The target is a bacterial 5-hydroxyisourate hydrolase, with this sequence: MSLSTHVLDAVSGRPAAGVAVHLTDGAGTILATGHTDDDGRVRSFGTSLVAGIYRLRFDTGAYFTGRGVVGFYPEVVVAFEVTDADAHYHVPLLLSPYAYSTYRGS

The binder is a nanobody, which starts as: EVQLVESGGGLVQAGGSLRLSCAASGFTYITIYSGWYRQAPGKQRVVVASIYSSGGEFYPDSVKGRFTISRDNAKNTVYLQMNSLKPEDTAVYYCAKVLGDRDDYFHWGQGTQVTVSS

Modelled complex:
Amino acid sequence: MSLSTHVLDAVSGRPAAGVAVHLTDGAGTILATGHTDDDGRVRSFGTSLVAGIYRLRFDTGAYFTGRGVVGFYPEVVVAFEVTDADAHYHVPLLLSPYAYSTYRGS
Amino acid sequence: EVQLVESGGGLVQAGGSLRLSCAASGFTYITIYSGWYRQAPGKQRVVVASIYSSGGEFYPDSVKGRFTISRDNAKNTVYLQMNSLKPEDTAVYYCAKVLGDRDDYFHWGQGTQVTVSS
């Protein structure tokens, strides 16, 4: 099983580099942390997940503050479910200062 | 192949209006996001209007109240209505899309020049 994310910045029209991301389990225990690379990706969180519900927490407030952009959300949290421990899961995020979107990526 | 083609640019006097169009083709995926961006010489490309799949819109303060994004899903076309144009609006304007079933990157048009004379 593997997990990745990709963060896009709709203000710049480019990938969002340097966004801190935390992976937690259903109880809120931090399982892994990472930062998006220059292509806006965390390609692997370096951990195996059993079936269950997990959350990715994106420190998007700090990201926008560091770029001089005023936004509404201090962070974004996306819950997802692992049902097949042998599958790859991809949890993408499109950021704007006053909106965000996630979708099922390919 | 995904293609975005902008049109409607040109030369206009300050205070005037232009309407840009962005015709999209070459995909069967759901459009998650469409946006208009501009780039002046020596500057970064920055957003001037956004429309999300939900229909929500975003405008930076520099154009809010003057620019309006809209879409015609039957024609796969996104528009930017630009009113009360100022010389500071002079730039190459690009449309961009994020598609749900493609690799999650921005897809870009080639751009259309808008020049606002004083």
């Amino acid at each position: 099983m593997s997990l990745s994310t990709h963060v896009l910045d709709a203000v710049s029209g480019r990938p969002a580099a340097g966004v801190a991301v935390h992976l937690t389990d259903g109880a809120g225990t931090i399982l892994a942390t990472g930062h998006t690379d220059d292509d806006g990706r965390v390609r692997s969180f370096g951990t195996s997940l059993v079936a269950g519900i997990y959350r990715l927490r994106f420190d998007t407030g700090a990201y926008f503050t560091g770029r001089g952009v005023v936004g509404f959300y201090p962070e974004v949290v996306v819950a997802f479910e692992v049902t097949d421990a042998d599958a790859h899961y991809h949890v993408p995020l499109l950021l704007s200062p006053y909106a965000y979107s996630t979708y099922r990526g390919s | 192949e995904v293609q975005l083609v902008e049109s409607g640019g040109g030369l206009v006097q300050a205070g005037g209006s232009l309407r840009l169009s962005c015709a999209a083709s070459g995909f069967t995926y759901i459009t998650i996001y469409s946006g208009w961006y501009r780039q002046a010489p020596g500057k970064q490309r920055v957003v001037v209007a956004s429309i999300y799949s939900s229909g929500g819109e975003f405008y930076p303060d520099s154009v809010k109240g003057r620019f309006t994004i809209s879409r015609d899903n039957a024609k796969n076309t996104v528009y930017l209505q630009m009113n009360s144009l100022k010389p500071e609006d002079t730039a190459v304007y690009y449309c961009a899309k994020v598609l749900g079933d493609r690799d999650d990157y921005f897809h870009w048009g080639q751009g259309t020049q808008v020049t606002v004379s004083s």

Residues are numbered sequentially along each chain, not by an antibody scheme. All structures and binding changes here are computed predictions, not measurements.

The binder's framework residues Y37, V47 and W108 meet the target around A10 to G13. Binder Y33 rests on target A10 and L94, and binder Y52 hydrogen-bonds to target S96. In CDR3, F106 lies across target L8, D9, A10, G13 and R14, while D104 and Y105 engage a polar patch of target H6, D39, R41 and H90. This design is the first reference, and a candidate replaces the reference only by improving on it.

Predicted binding by the D103L candidate resembles that of the reference. This CDR3 aspartate has no lasting contact, and leucine only grazes target Y103. Contacts elsewhere are both gained and lost, and the substitution is not kept.

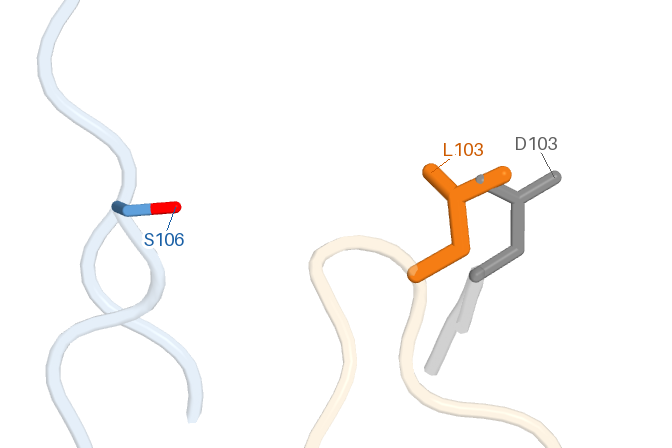
D103L beside target S106, with the old side chain gray, the new one orange and the target blue. Throughout, dashed lines are the polar contacts of just the one model drawn; the discussion ignores those that don't recur across predictions.

If Y29T and R102E are made, the binder is expected to bind better. Position 29, in CDR1, has no stable contact before or after, and in CDR3 glutamate gives up the arginine's faint touch on target S106. The contacts do not explain the gain. Both substitutions enter the reference.

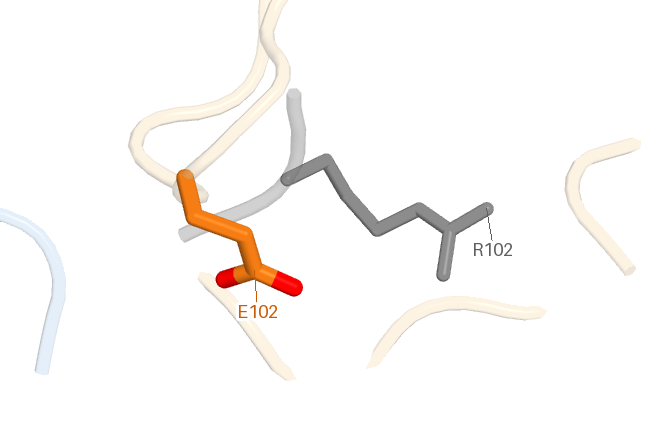
R102E, with the old binder laid onto the new pose and no target residue near enough to draw.

Per the model, F58L with D104R probably lowers affinity. Binder position 58, in CDR2, only skims the target either way. Arginine at 104 keeps the backbone hydrogen bond to target H6 but loses the hydrogen bond and packing that aspartate now makes with target Y103. A positive charge near target R41 may be unwelcome, though either substitution could be responsible.

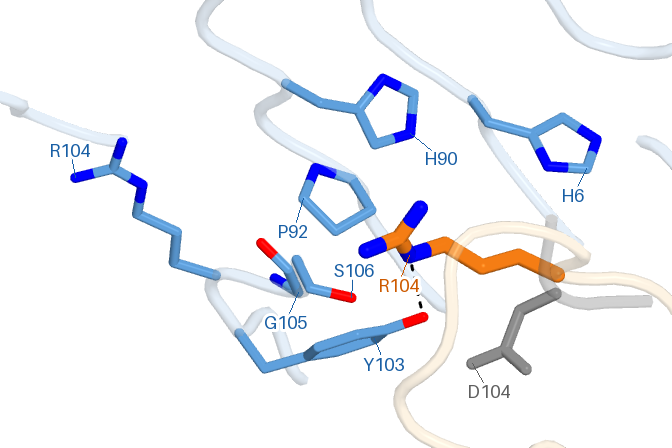
D104R among target H6, H90, P92 and Y103 to S106.

With F106N, modelled binding drops sharply. Phenylalanine covers the target from L8 to R14, whereas the asparagine candidate cannot be placed reliably at all. A small polar amide is presumably a poor substitute for that broad nonpolar face.

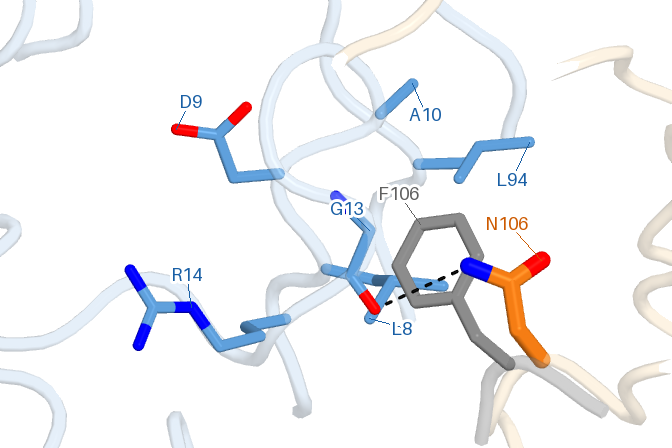
F106N with target L8, D9, A10, G13 and R14.

The binder with G100E and F106V is predicted to bind far less avidly than the reference. Binder G100 brushes target Y103 to S106, where glutamate may lack room, and valine at 106 is nonpolar but lacks the ring's reach. No dependable complex emerges to test either explanation.

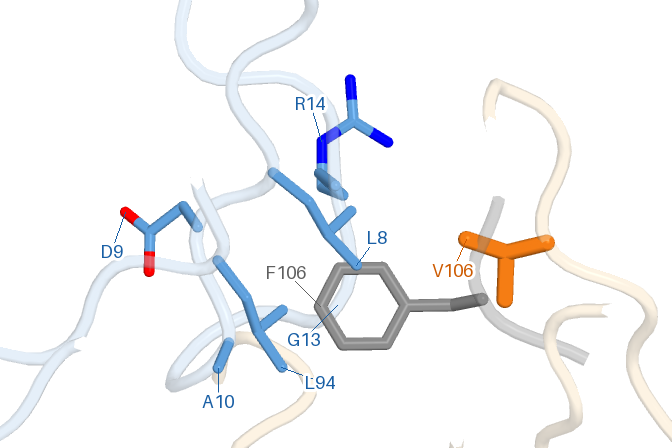
F106V with target L8, D9, A10, G13 and R14.

Y33W with V98L gives a much weaker predicted hit than the reference. Tryptophan still rests on target A10 and L94, and leucine adds target L94 and Y103 to valine's contact with L8. However, binder F106 loses target A10 and R14, which suggests that the added bulk displaces a useful neighbour.

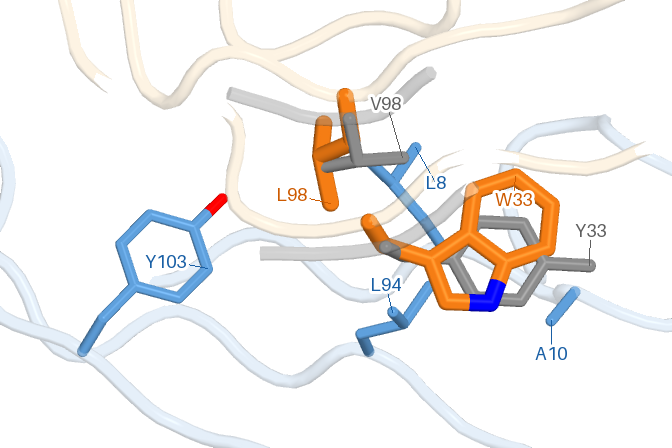
V98L and Y33W against target L8, A10, L94 and Y103.

Computed binding by the candidate with Y33F and F106R trails the reference by a wide margin. The first substitution only removes a hydroxyl from the ring on target A10 and L94, while the second puts a flexible, charged chain in place of the ring on target L8 to R14. The binding geometry is uncertain, but the F106N result makes position 106 the likelier cause.

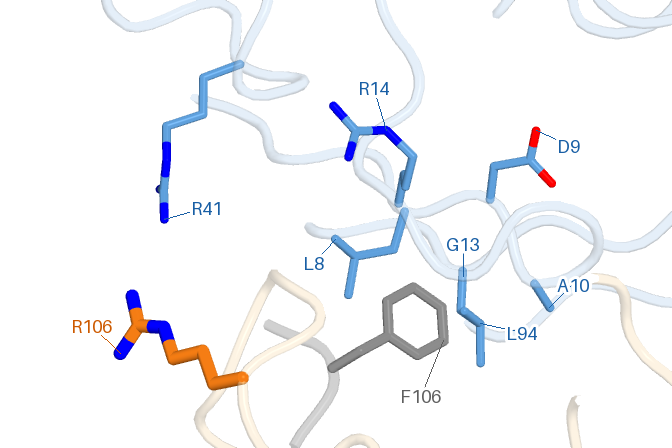
F106R laid onto the earlier design's pose, near target L8, A10, R14 and R41.

If L99I and Y105R are made, the binder is expected to bind about equally well. Position 99 loses only a glancing contact with target Y103. Binder Y105 packs against target H6, D39 and R41 and hydrogen-bonds to the latter two, whereas arginine merely grazes target L8. Those tyrosine contacts appear dispensable, but the reference stays.

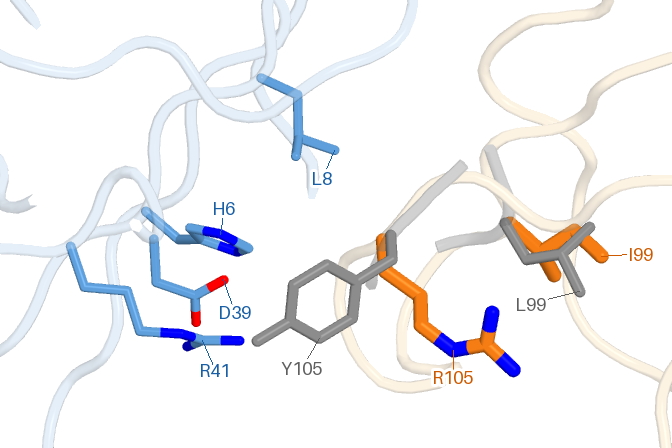
Y105R and L99I with target H6, L8, D39 and R41.

Per the model, Y33L with Y52F probably boosts affinity. Leucine keeps target L94 and lets go of A10. At CDR2 position 52, phenylalanine forfeits the hydrogen bond to target S96 but extends its packing from S96 and A99 to L94, Y100 and S101. Binder I32 and V98 also reach target L94, and binder F58 meets target P97, suggesting a tighter nonpolar cluster. Both substitutions are carried forward.

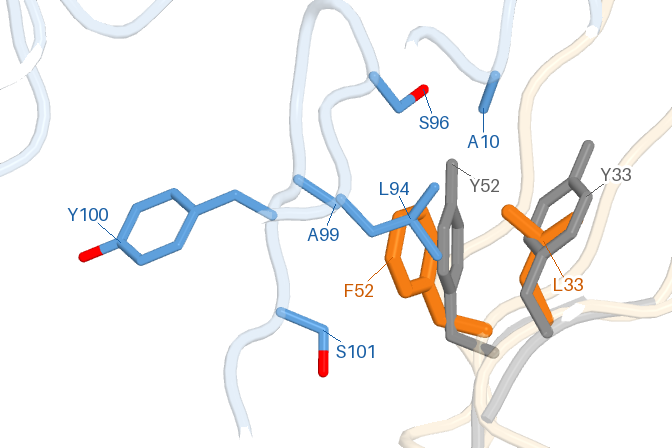
Y52F and Y33L against target A10, L94, S96 and A99 to S101.

With Y105S and F106W, modelled binding drops. Serine loses the tyrosine's contacts with target H6, D39 and R41. Tryptophan gains a hydrogen bond to the backbone of target G13 but leaves L8 and D9. Since position 105 has already tolerated a change, a poorer fit of the larger ring is plausible, though not isolated.

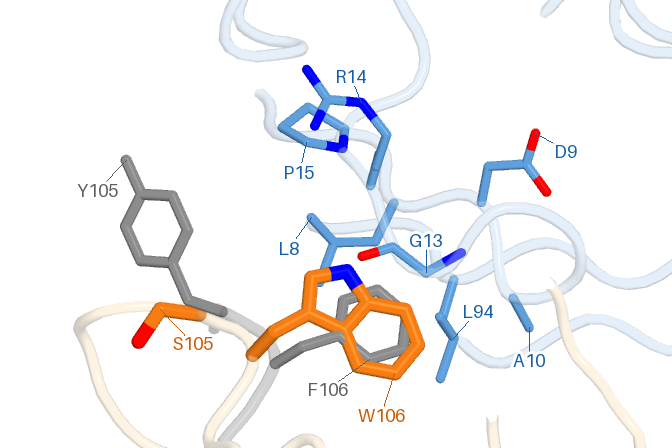
F106W and Y105S with target L8 to A10 and G13 to P15.

The binder with F52Y is predicted to bind less avidly than the reference. Restoring the hydroxyl recovers the hydrogen bond to target S96 but costs the packing on target Y100 and S101. This reversal isolates position 52, where broad ring contact seems worth more than the hydrogen bond.

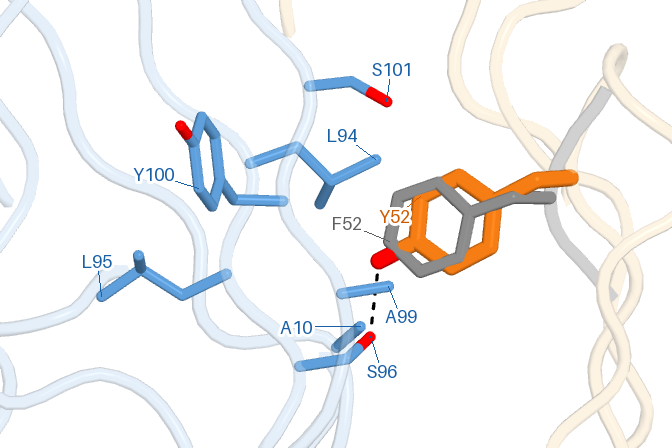
F52Y beside target L94 to S96 and A99 to S101.

F58L with F106D gives a far weaker predicted hit. The binder's original rings sit on target P97 and on L8 to R14, respectively, and the candidate has no trustworthy placement. Aspartate is costly to strip of water and probably suits the surface around target L8 and A10 badly.

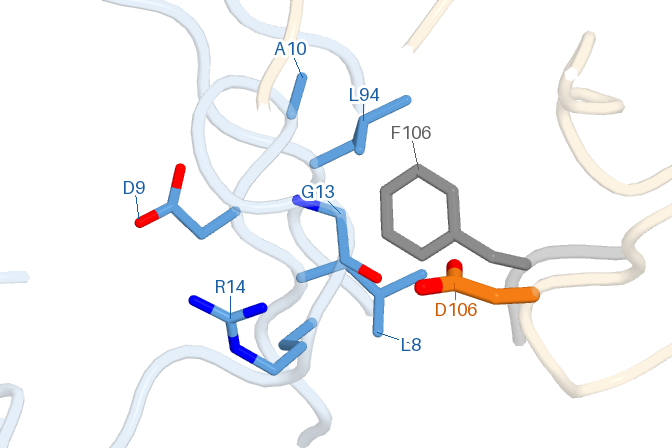
F106D laid onto the earlier design's pose, near target L8, D9, A10, G13 and R14.

Predicted binding by the candidate with L33A and F52S falls far behind the reference. Alanine scarcely reaches target L94, and serine retains none of the ring's contacts. Binder I32 and V98 lose L94 too, as though the cluster needs enough side-chain volume to hold together.

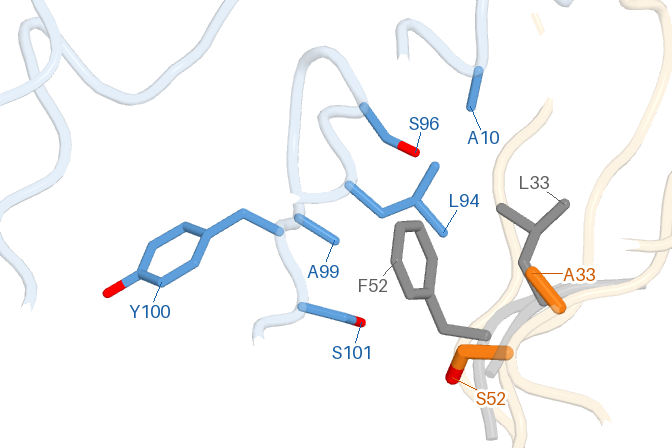
F52S and L33A with target A10, L94, S96 and A99 to S101.

If F52W is made, the binder is expected to bind worse. Tryptophan touches the same target residues as phenylalanine, but binder F106 loses target R14. The larger ring may shift the binder without reaching anything new.

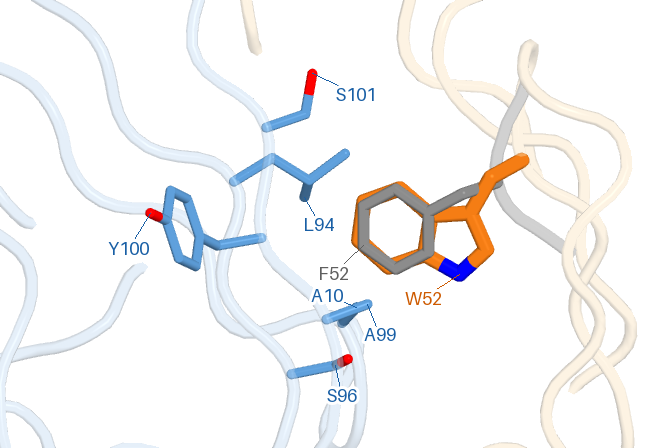
F52W against target L94, S96 and A99 to S101.

Per the model, F58L with D104N probably lowers affinity. Position 58 moves from target P97 to V11. Asparagine loses the aspartate's hydrogen bonds to target H6 and H90, while binder Y37 and F106 lose target A10 and R14, respectively. The two substitutions' effects cannot be separated.

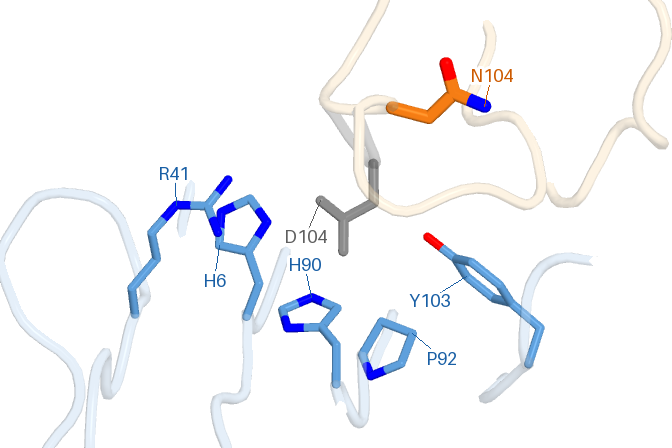
D104N among target H6, R41, H90, P92 and Y103.

With D104P, modelled binding rises sharply. Proline keeps the backbone hydrogen bond to target H6 and trades the aspartate's side-chain hydrogen bonds for packing on target L8, P92 and L94. Binder D103 now bonds to target H6, and the backbone of binder E102 pairs with that of target S106, although binder Y105 loses target D39. Proline appears to fill a nonpolar site while its neighbour takes over the polar role. This candidate becomes the reference.

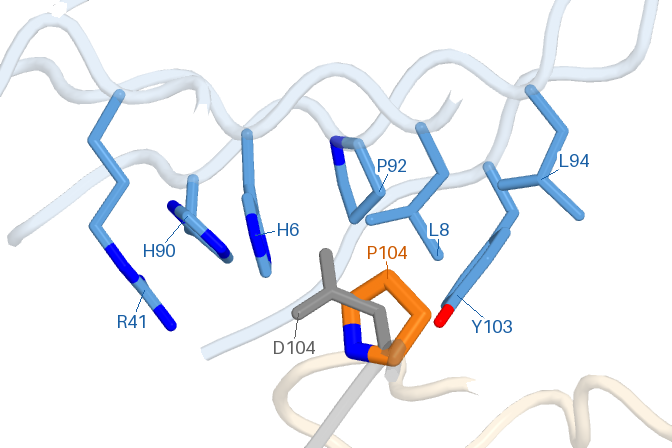
D104P among target H6, L8, H90, P92 and L94.

The binder with P104V is predicted to bind about as avidly as the reference. Valine preserves the backbone bond to target H6 and the packing on L8 and P92, and touches target H6 and Y103 in place of L94. Compact nonpolar character therefore seems to matter more than proline's rigidity. Proline is retained.

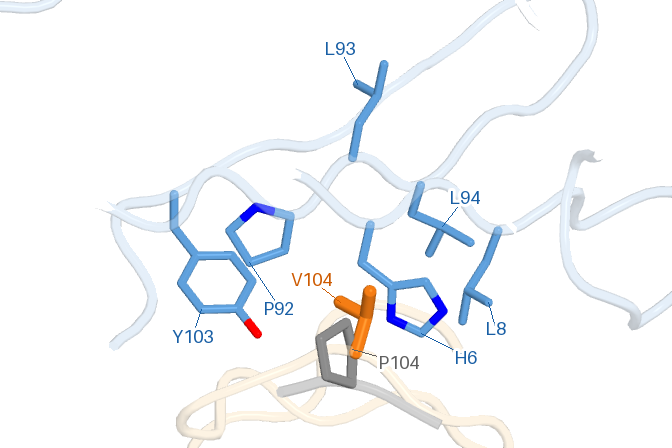
P104V among target H6, L8, P92, L94 and Y103.

The best design carries Y29T, Y33L, Y52F, R102E and D104P, and is predicted to bind far better than the start, with a confidently modelled interface: EVQLVESGGGLVQAGGSLRLSCAASGFTTITILSGWYRQAPGKQRVVVASIFSSGGEFYPDSVKGRFTISRDNAKNTVYLQMNSLKPEDTAVYYCAKVLGDEDPYFHWGQGTQVTVSS

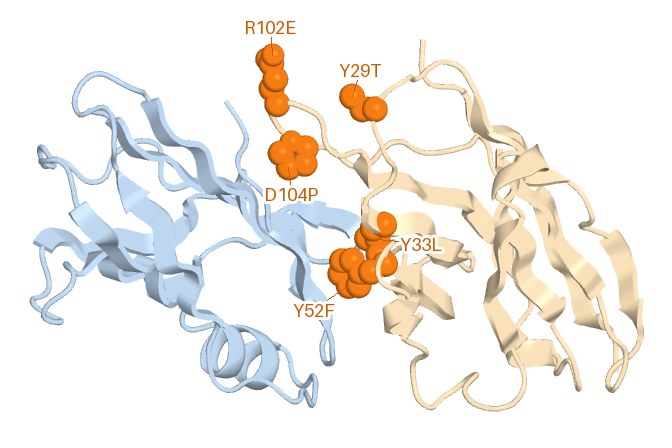
The final complex, with the target pale blue, the binder pale orange and side chains that differ from the start as orange spheres.

Against this target, the predictions favor well-fitted nonpolar side chains over target L8, P92 and L94. On the binder, that means phenylalanine at 106, phenylalanine at 52, and proline or valine at 104 with its backbone bonded to target H6. Leucine at 33 is compatible, though its own contribution is unresolved. Around this core, binder Y37 and V47 bond to the backbone of target A10 and V11, and binder D103 engages target H6, H90 and R41, while positions 99 and 105 appear more tolerant.

The predictions disfavor replacing binder F106, adding a hydroxyl or a larger ring at 52, enlarging 33 and 98 together, and shrinking 33 and 52 together. Here they favor keeping a ring's broad packing over trading it for another hydrogen bond.